The surface that this nanobody covered on its target, a bacterial GIY-YIG nuclease family protein, was made of one side of a helix, a stretch of strand and the loops beside them. Every structure and outcome here came from computation, and none was measured.

The target had this sequence: MVPCSPSVRPVRLDCVHRCCDRVFQVSDKYYVYILRAIGDPDRTYMGLTTDVDRRIAEHNSGSQMHTKRYVPWELLTYVVFSEKRKATDFEKYLKSSSGRAFMKKRLL

The nanobody started from this one: QVQLQESGGGLVQAGGSLRLSCAASGSISDDYMMTWYRQAPGKQREWVATMDSDGNLYYASSVEGRFTLSRDNAKNTVYLQMNSLKPEDTAVYYCNLKELLDHYWGQGTQVTVSS

Residues are numbered straight along each chain, without an antibody scheme. In the starting model, the binder's framework residue Trp47 lay against the target's loop residues Ile38, Gly39 and Pro72. Of the binder's three variable loops, CDR2 met Asn60, Val71 and Pro72, CDR1 faced Asp53 and Glu74, and CDR3 reached the strand at Glu74 and Leu75. A script then chose mutations one at a time, each made on the current lead, meaning the best design so far.

## Trial 1: position 50

We begin in CDR2, with glutamate in place of Thr50. By the model, this variant was less likely to bind than the starting design. Threonine had rested against the target's Pro72, whereas the variant could not be placed reliably on the target. A proline ring offers a carboxylate no partner, so the longer, charged side chain was probably a poor match.

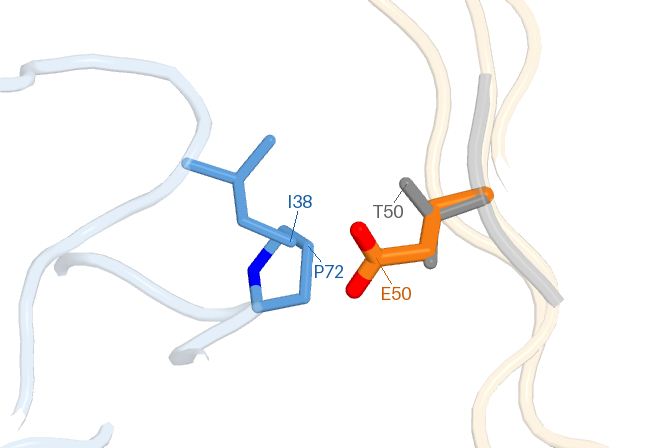
Glutamate (orange) in place of the binder's Thr50 (gray), overlaid on the earlier pose, with target residues Ile38 and Pro72 in blue. Only one of the repeated predictions is pictured each time, with dashes for its possible hydrogen bonds; only those that persist from model to model count as bonds in the text.

## Trial 2: position 33

Valine in place of Met33, in CDR1, lowered the predicted likelihood of binding. Methionine had lain along the target's Glu74, and with valine the model found no convincing arrangement. Valine is shorter and branches close to the backbone, so it may have lacked the reach.

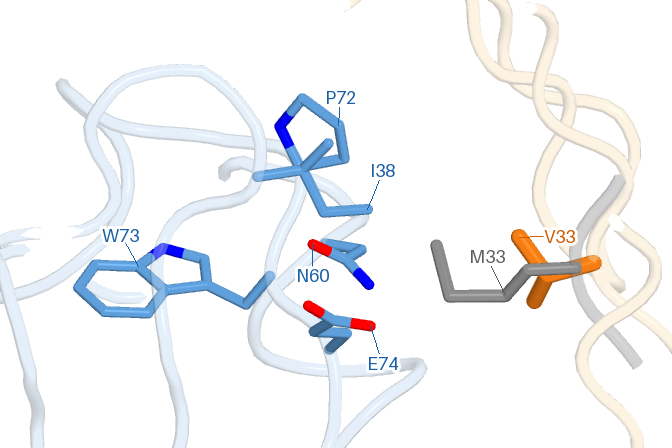
Valine in place of Met33, overlaid on the earlier pose near the target's Pro72, Trp73 and Glu74.

## Trial 3: position 35

With serine in place of Thr35, also in CDR1, the model judged binding less likely. Threonine had only grazed the target's Ile38, yet removing its methyl group left the complex uncertain. So light a contact did not readily explain the result.

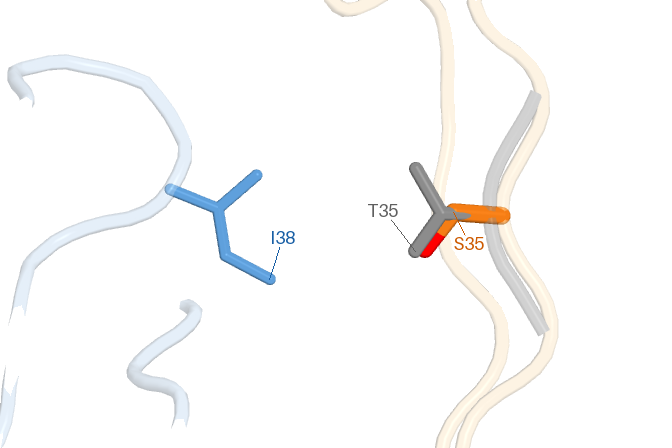
Serine in place of Thr35, overlaid on the earlier pose beside the target's Ile38.

## Trial 4: position 56

Next came glutamate in place of Asn56, in CDR2, which was predicted to be less likely to bind. Asparagine had made no consistent contact with the target, and the variant had no dependable placement, so the contacts left the cause open.

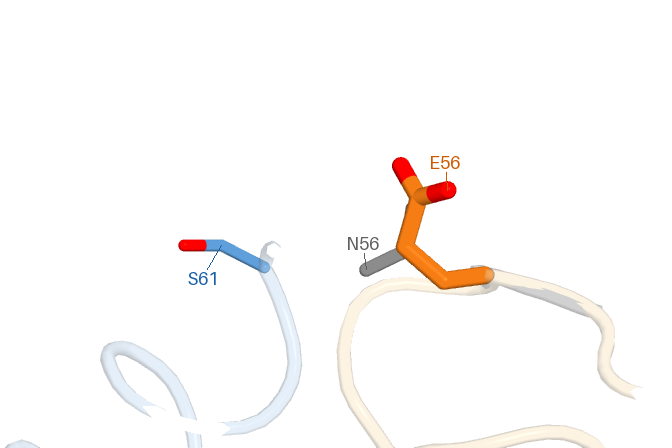
Glutamate in place of Asn56, overlaid on the earlier pose near the target's Ser61.

## Trial 5: position 58

Histidine in place of Tyr58 made binding less likely in the model. This CDR2 tyrosine had done two jobs, hydrogen bonding to the backbone of the target's Asn60 and covering Val71 and Pro72. The variant's position was unresolved, but a smaller, more polar ring plausibly could not do both.

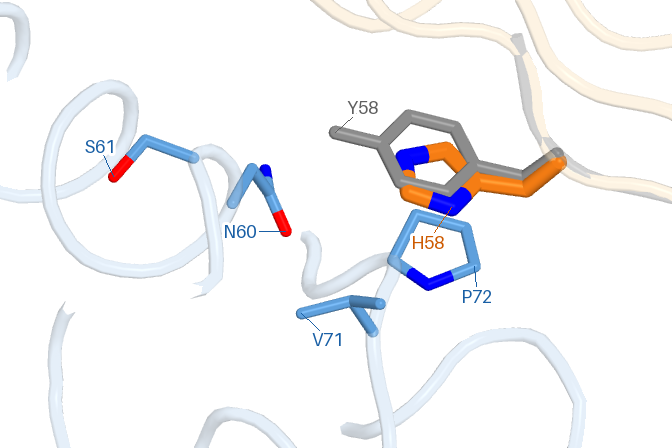
Histidine in place of Tyr58, overlaid on the earlier pose with the target's Asn60, Val71 and Pro72.

## Trial 6: position 58

Aspartate in place of Tyr58 also reduced the modelled chance of binding. Again no trustworthy complex emerged. Short and charged, aspartate seemed ill suited to the nonpolar surface of the target's Val71 and Pro72. The starting design remained the current lead.

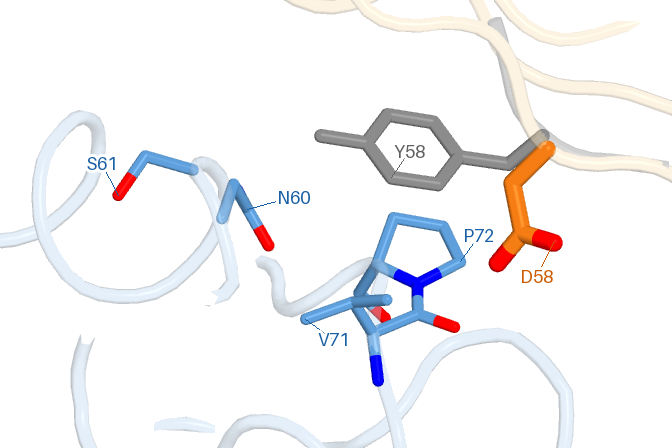
Aspartate in place of Tyr58, overlaid on the earlier pose with the target's Asn60, Val71 and Pro72.

## Trial 7: position 31

Histidine in place of Asp31, in CDR1, gave a design more likely to bind, by the model, and it became the current lead. The aspartate had sat close to Asp53 on the target's helix, bringing like charges together. Histidine made only light contact there, so the gain probably came from relieving that repulsion.

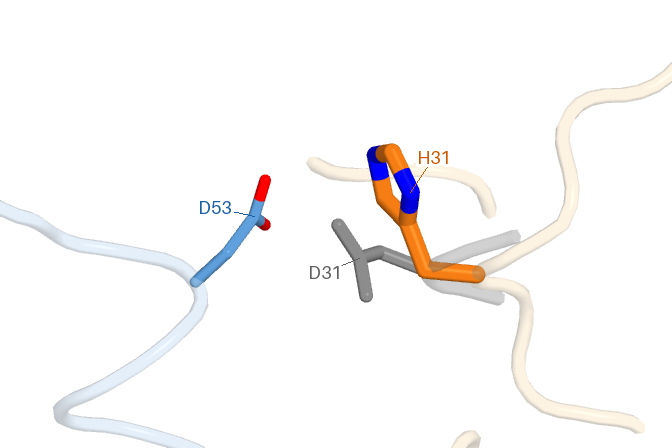
Histidine in place of Asp31, beside the target's Asp53.

## Trial 8: position 35

With tyrosine in place of Thr35, the model rated binding far less likely than for the current lead. Threonine's faint contact with the target's Ile38 gave way to an undetermined complex. Since smaller serine and larger tyrosine both lost ground, this position may have required threonine's particular shape, perhaps to support the nanobody's own structure.

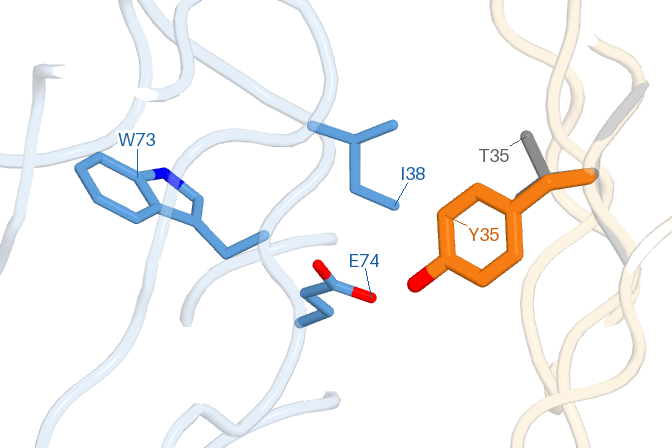
Tyrosine in place of Thr35, overlaid on the earlier pose near the target's Ile38, Trp73 and Glu74.

## Trial 9: position 101

In CDR3, phenylalanine in place of Leu101 sharply cut the predicted likelihood of binding. Leucine had nestled against the target's Leu75, and the model could not settle on a placement for the variant. Both side chains are hydrophobic, which suggested that the trouble lay in the size and rigidity of the ring.

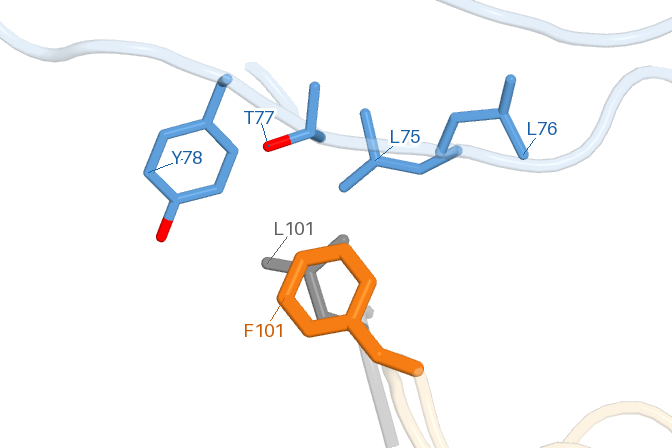
Phenylalanine in place of Leu101, beside the target's Leu75, Leu76, Thr77 and Tyr78.

## Trial 10: position 52

Threonine in place of Asp52, in CDR2, raised the modelled chance of binding and was carried forward with His31. Aspartate had brushed the target's Asn60, while threonine kept no regular contact at all. The new contacts appeared elsewhere: the binder's His31 and Leu100 settled against the target's Asp53, and its Met33 met the target's Trp73. The benefit may therefore have been indirect, with the loss of a charge letting the nanobody sit more snugly.

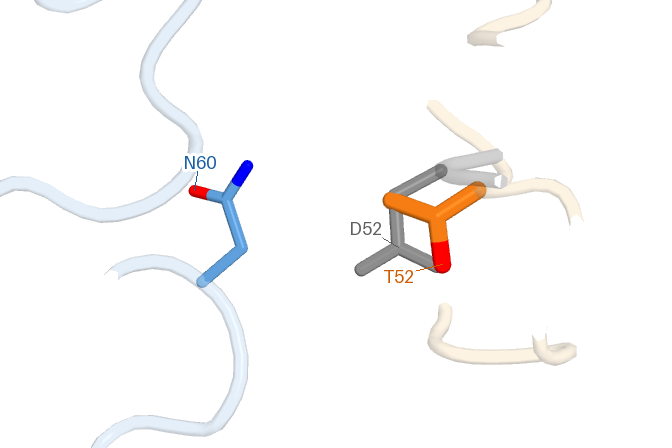
Threonine in place of Asp52, near the target's Asn60.

## Trial 11: position 100

Valine in place of Leu100 left the nanobody less likely to bind, according to the model. This CDR3 leucine had spanned the target's helix and strand, contacting Val52, Asp53 and Leu75. Valine lost Val52 and only skimmed Asp53, Leu75 and Tyr78. Being one carbon shorter, it apparently could not fill the space.

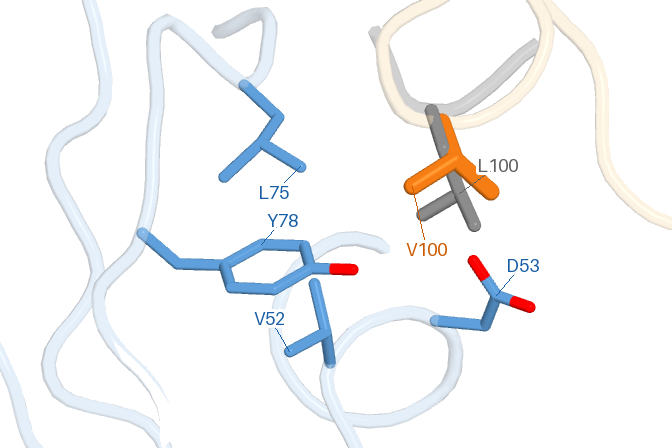
Valine in place of Leu100, among the target's Val52, Asp53, Leu75 and Tyr78.

## Trial 12: position 58

For alanine in place of Tyr58, the prediction was a lower likelihood of binding. Alanine still touched the target's Pro72 but gave up Val71 and the hydrogen bond to Asn60. The binder's Asn56 now bonded to that backbone instead, and its Lys98 formed a salt bridge with the target's Glu74. These additions evidently did not make up for the tyrosine.

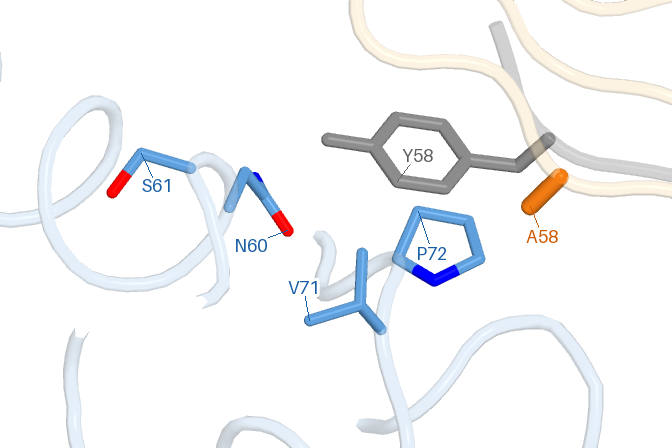
Alanine in place of Tyr58, with the target's Asn60, Val71 and Pro72.

## Trial 13: position 33

Leucine in place of Met33 made binding more likely by the model, and joined His31 and Thr52 in the current lead. Methionine had contacted the target's Trp73 and Glu74, and leucine kept only Glu74, so the contacts alone did not explain the gain. Perhaps leucine offered more reach than valine, with less flexibility to lose on binding than methionine.

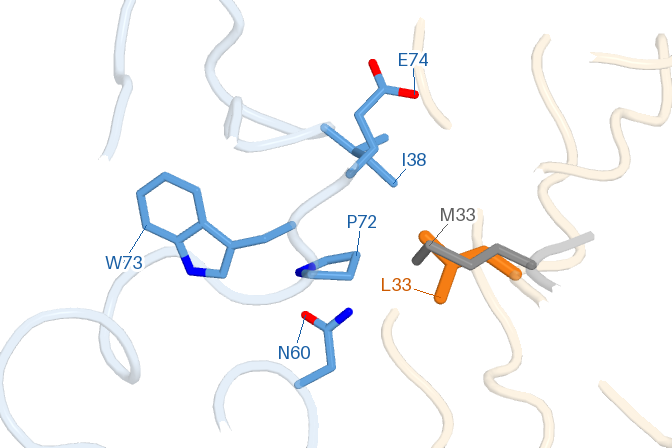
Leucine in place of Met33, near the target's Pro72, Trp73 and Glu74.

## Trial 14: position 58

Glycine in place of Tyr58 produced a variant that the model found far less likely to bind. Of tyrosine's contacts, only a trace with the target's Pro72 survived. In the framework, Tyr37 also lost its contact with the target's Ile38, and Trp47 lost Pro72. The binder's His31, Thr50 and Thr52 picked up the target's Ala57, Ile38 and Asn60 respectively, which suggested that the interface had shifted without a side chain here to brace it.

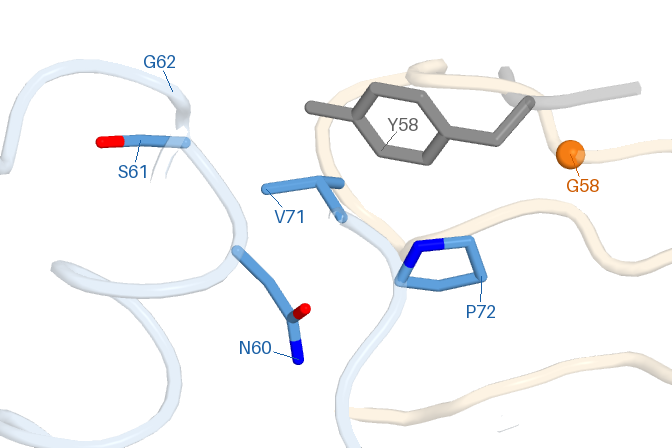
Glycine in place of Tyr58, with the target's Asn60, Gly62, Val71 and Pro72.

## Trial 15: position 50

With leucine in place of Thr50, the computed chance of binding fell steeply. Leucine kept the contact with the target's Pro72, and the binder's Lys98 gained a salt bridge to Glu74 and a contact with Leu75. However, the binder's Tyr37 parted from the target's Ile38. The extra bulk may have pushed the framework away from that loop, and glutamate's earlier result also fitted a shortage of room.

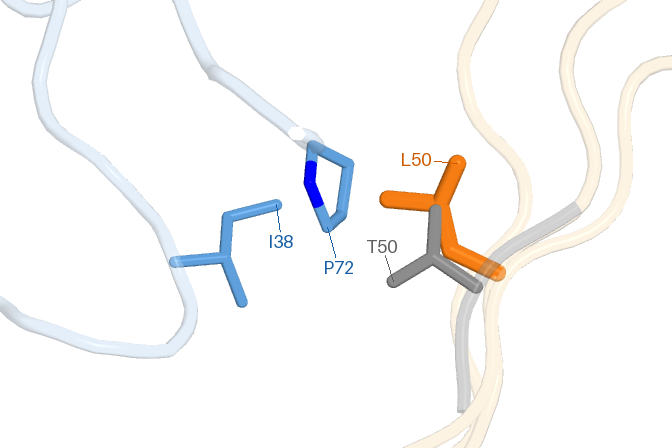
Leucine in place of Thr50, beside the target's Ile38 and Pro72.

## Trial 16: position 99

Arginine in place of Glu99, in CDR3, left binding about as likely as before in the model, and the current lead stood. Neither side chain held a lasting contact with the target. Elsewhere, the binder's His31 gained a hydrogen bond to the target's Asp53 and a contact with Ala57, while Leu33 lost the target's Glu74 and Lys98 lost its bond to the Leu75 backbone. These changes may have roughly cancelled.

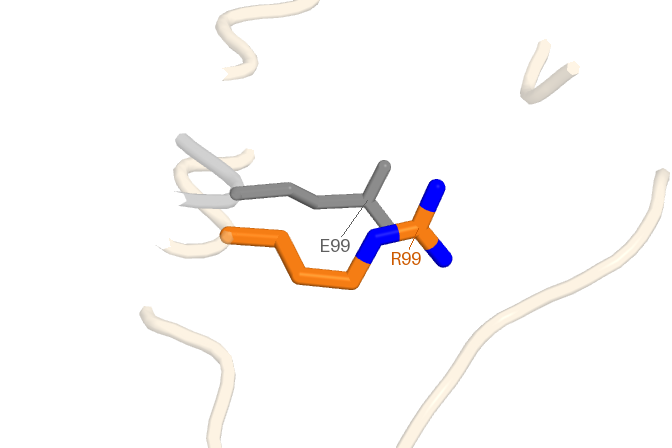
Arginine in place of Glu99, with no target residue near enough to be drawn.

## Trial 17: position 33

Arginine in place of Leu33 made predicted binding far less likely. Leucine had leaned on the target's Glu74, and the variant yielded no credible complex. You might have expected a salt bridge to that glutamate, but the results at this position pointed to a site for a medium-sized hydrophobic group, probably too confined for a long, charged one.

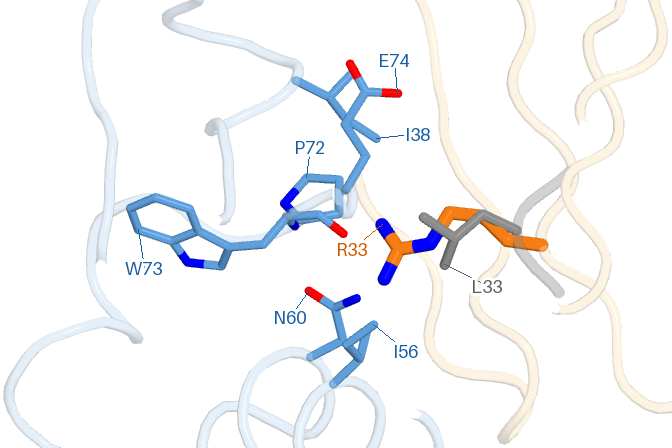
Arginine in place of Leu33, overlaid on the earlier pose near the target's Ile56, Trp73 and Glu74.

## Trial 18: position 100

Methionine in place of Leu100 made no clear difference to the modelled likelihood of binding, so leucine stayed. Methionine preserved the contacts with the target's Val52, Asp53 and Leu75 and added Tyr78. It seemed to supply the reach that valine had lacked, although the extra contact brought no evident benefit.

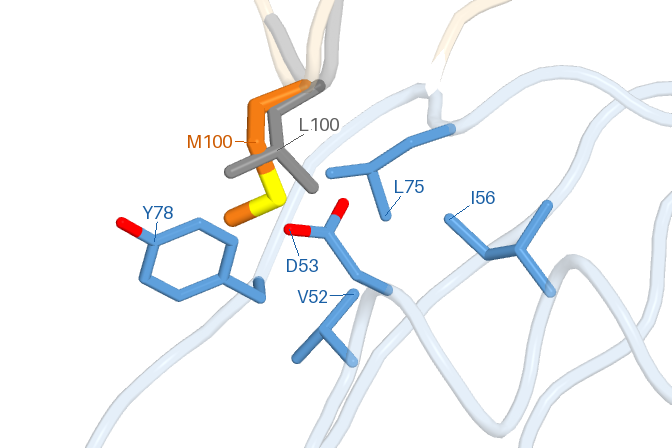
Methionine in place of Leu100, among the target's Val52, Asp53, Leu75 and Tyr78.

## The design and its interface

The best design overall carried histidine in place of Asp31, leucine in place of Met33 and threonine in place of Asp52. By the model, it was far more likely to bind than the starting nanobody, and its interface was predicted with confidence.

Its sequence was: QVQLQESGGGLVQAGGSLRLSCAASGSISDHYLMTWYRQAPGKQREWVATMTSDGNLYYASSVEGRFTLSRDNAKNTVYLQMNSLKPEDTAVYYCNLKELLDHYWGQGTQVTVSS

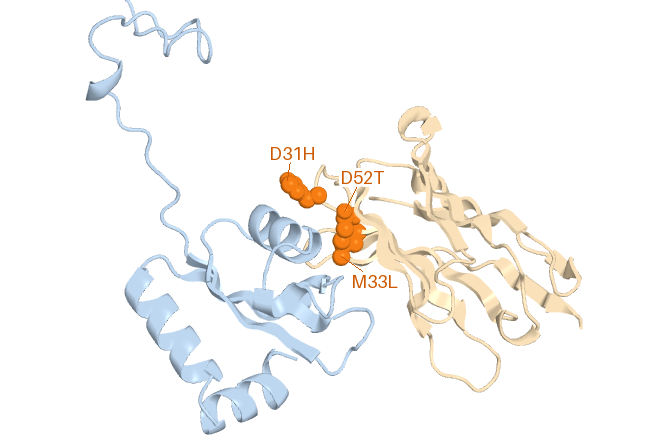
The whole final complex, with the target in pale blue, the binder in pale orange and the side chains that differ from the start as orange spheres.

So what did this target want from a binder? Over its loops, the predictions favored tyrosine at binder position 58, covering Val71 and Pro72 while bonding to the Asn60 backbone, and compact threonines at positions 35 and 50. The framework's Tyr37 and Trp47 added aromatic contact at the target's Ile38, though neither was mutated.

Along the strand, they favored hydrophobic side chains of moderate size: leucine at binder position 33 against Glu74, leucine at 101 against Leu75, and leucine or methionine at 100, reaching across to the helix. The binder's Lys98, also untested, supplied a hydrogen bond to the strand's backbone. Toward the helix, they preferred histidine at binder position 31 and threonine at 52 to the original aspartates.

The things to avoid, by these predictions, were a negative charge facing the target's Asp53, charged side chains at binder positions 33, 50 and 56, extra bulk at 35, 50 and 101, and side chains too short for their sites at 33, 58 and 100.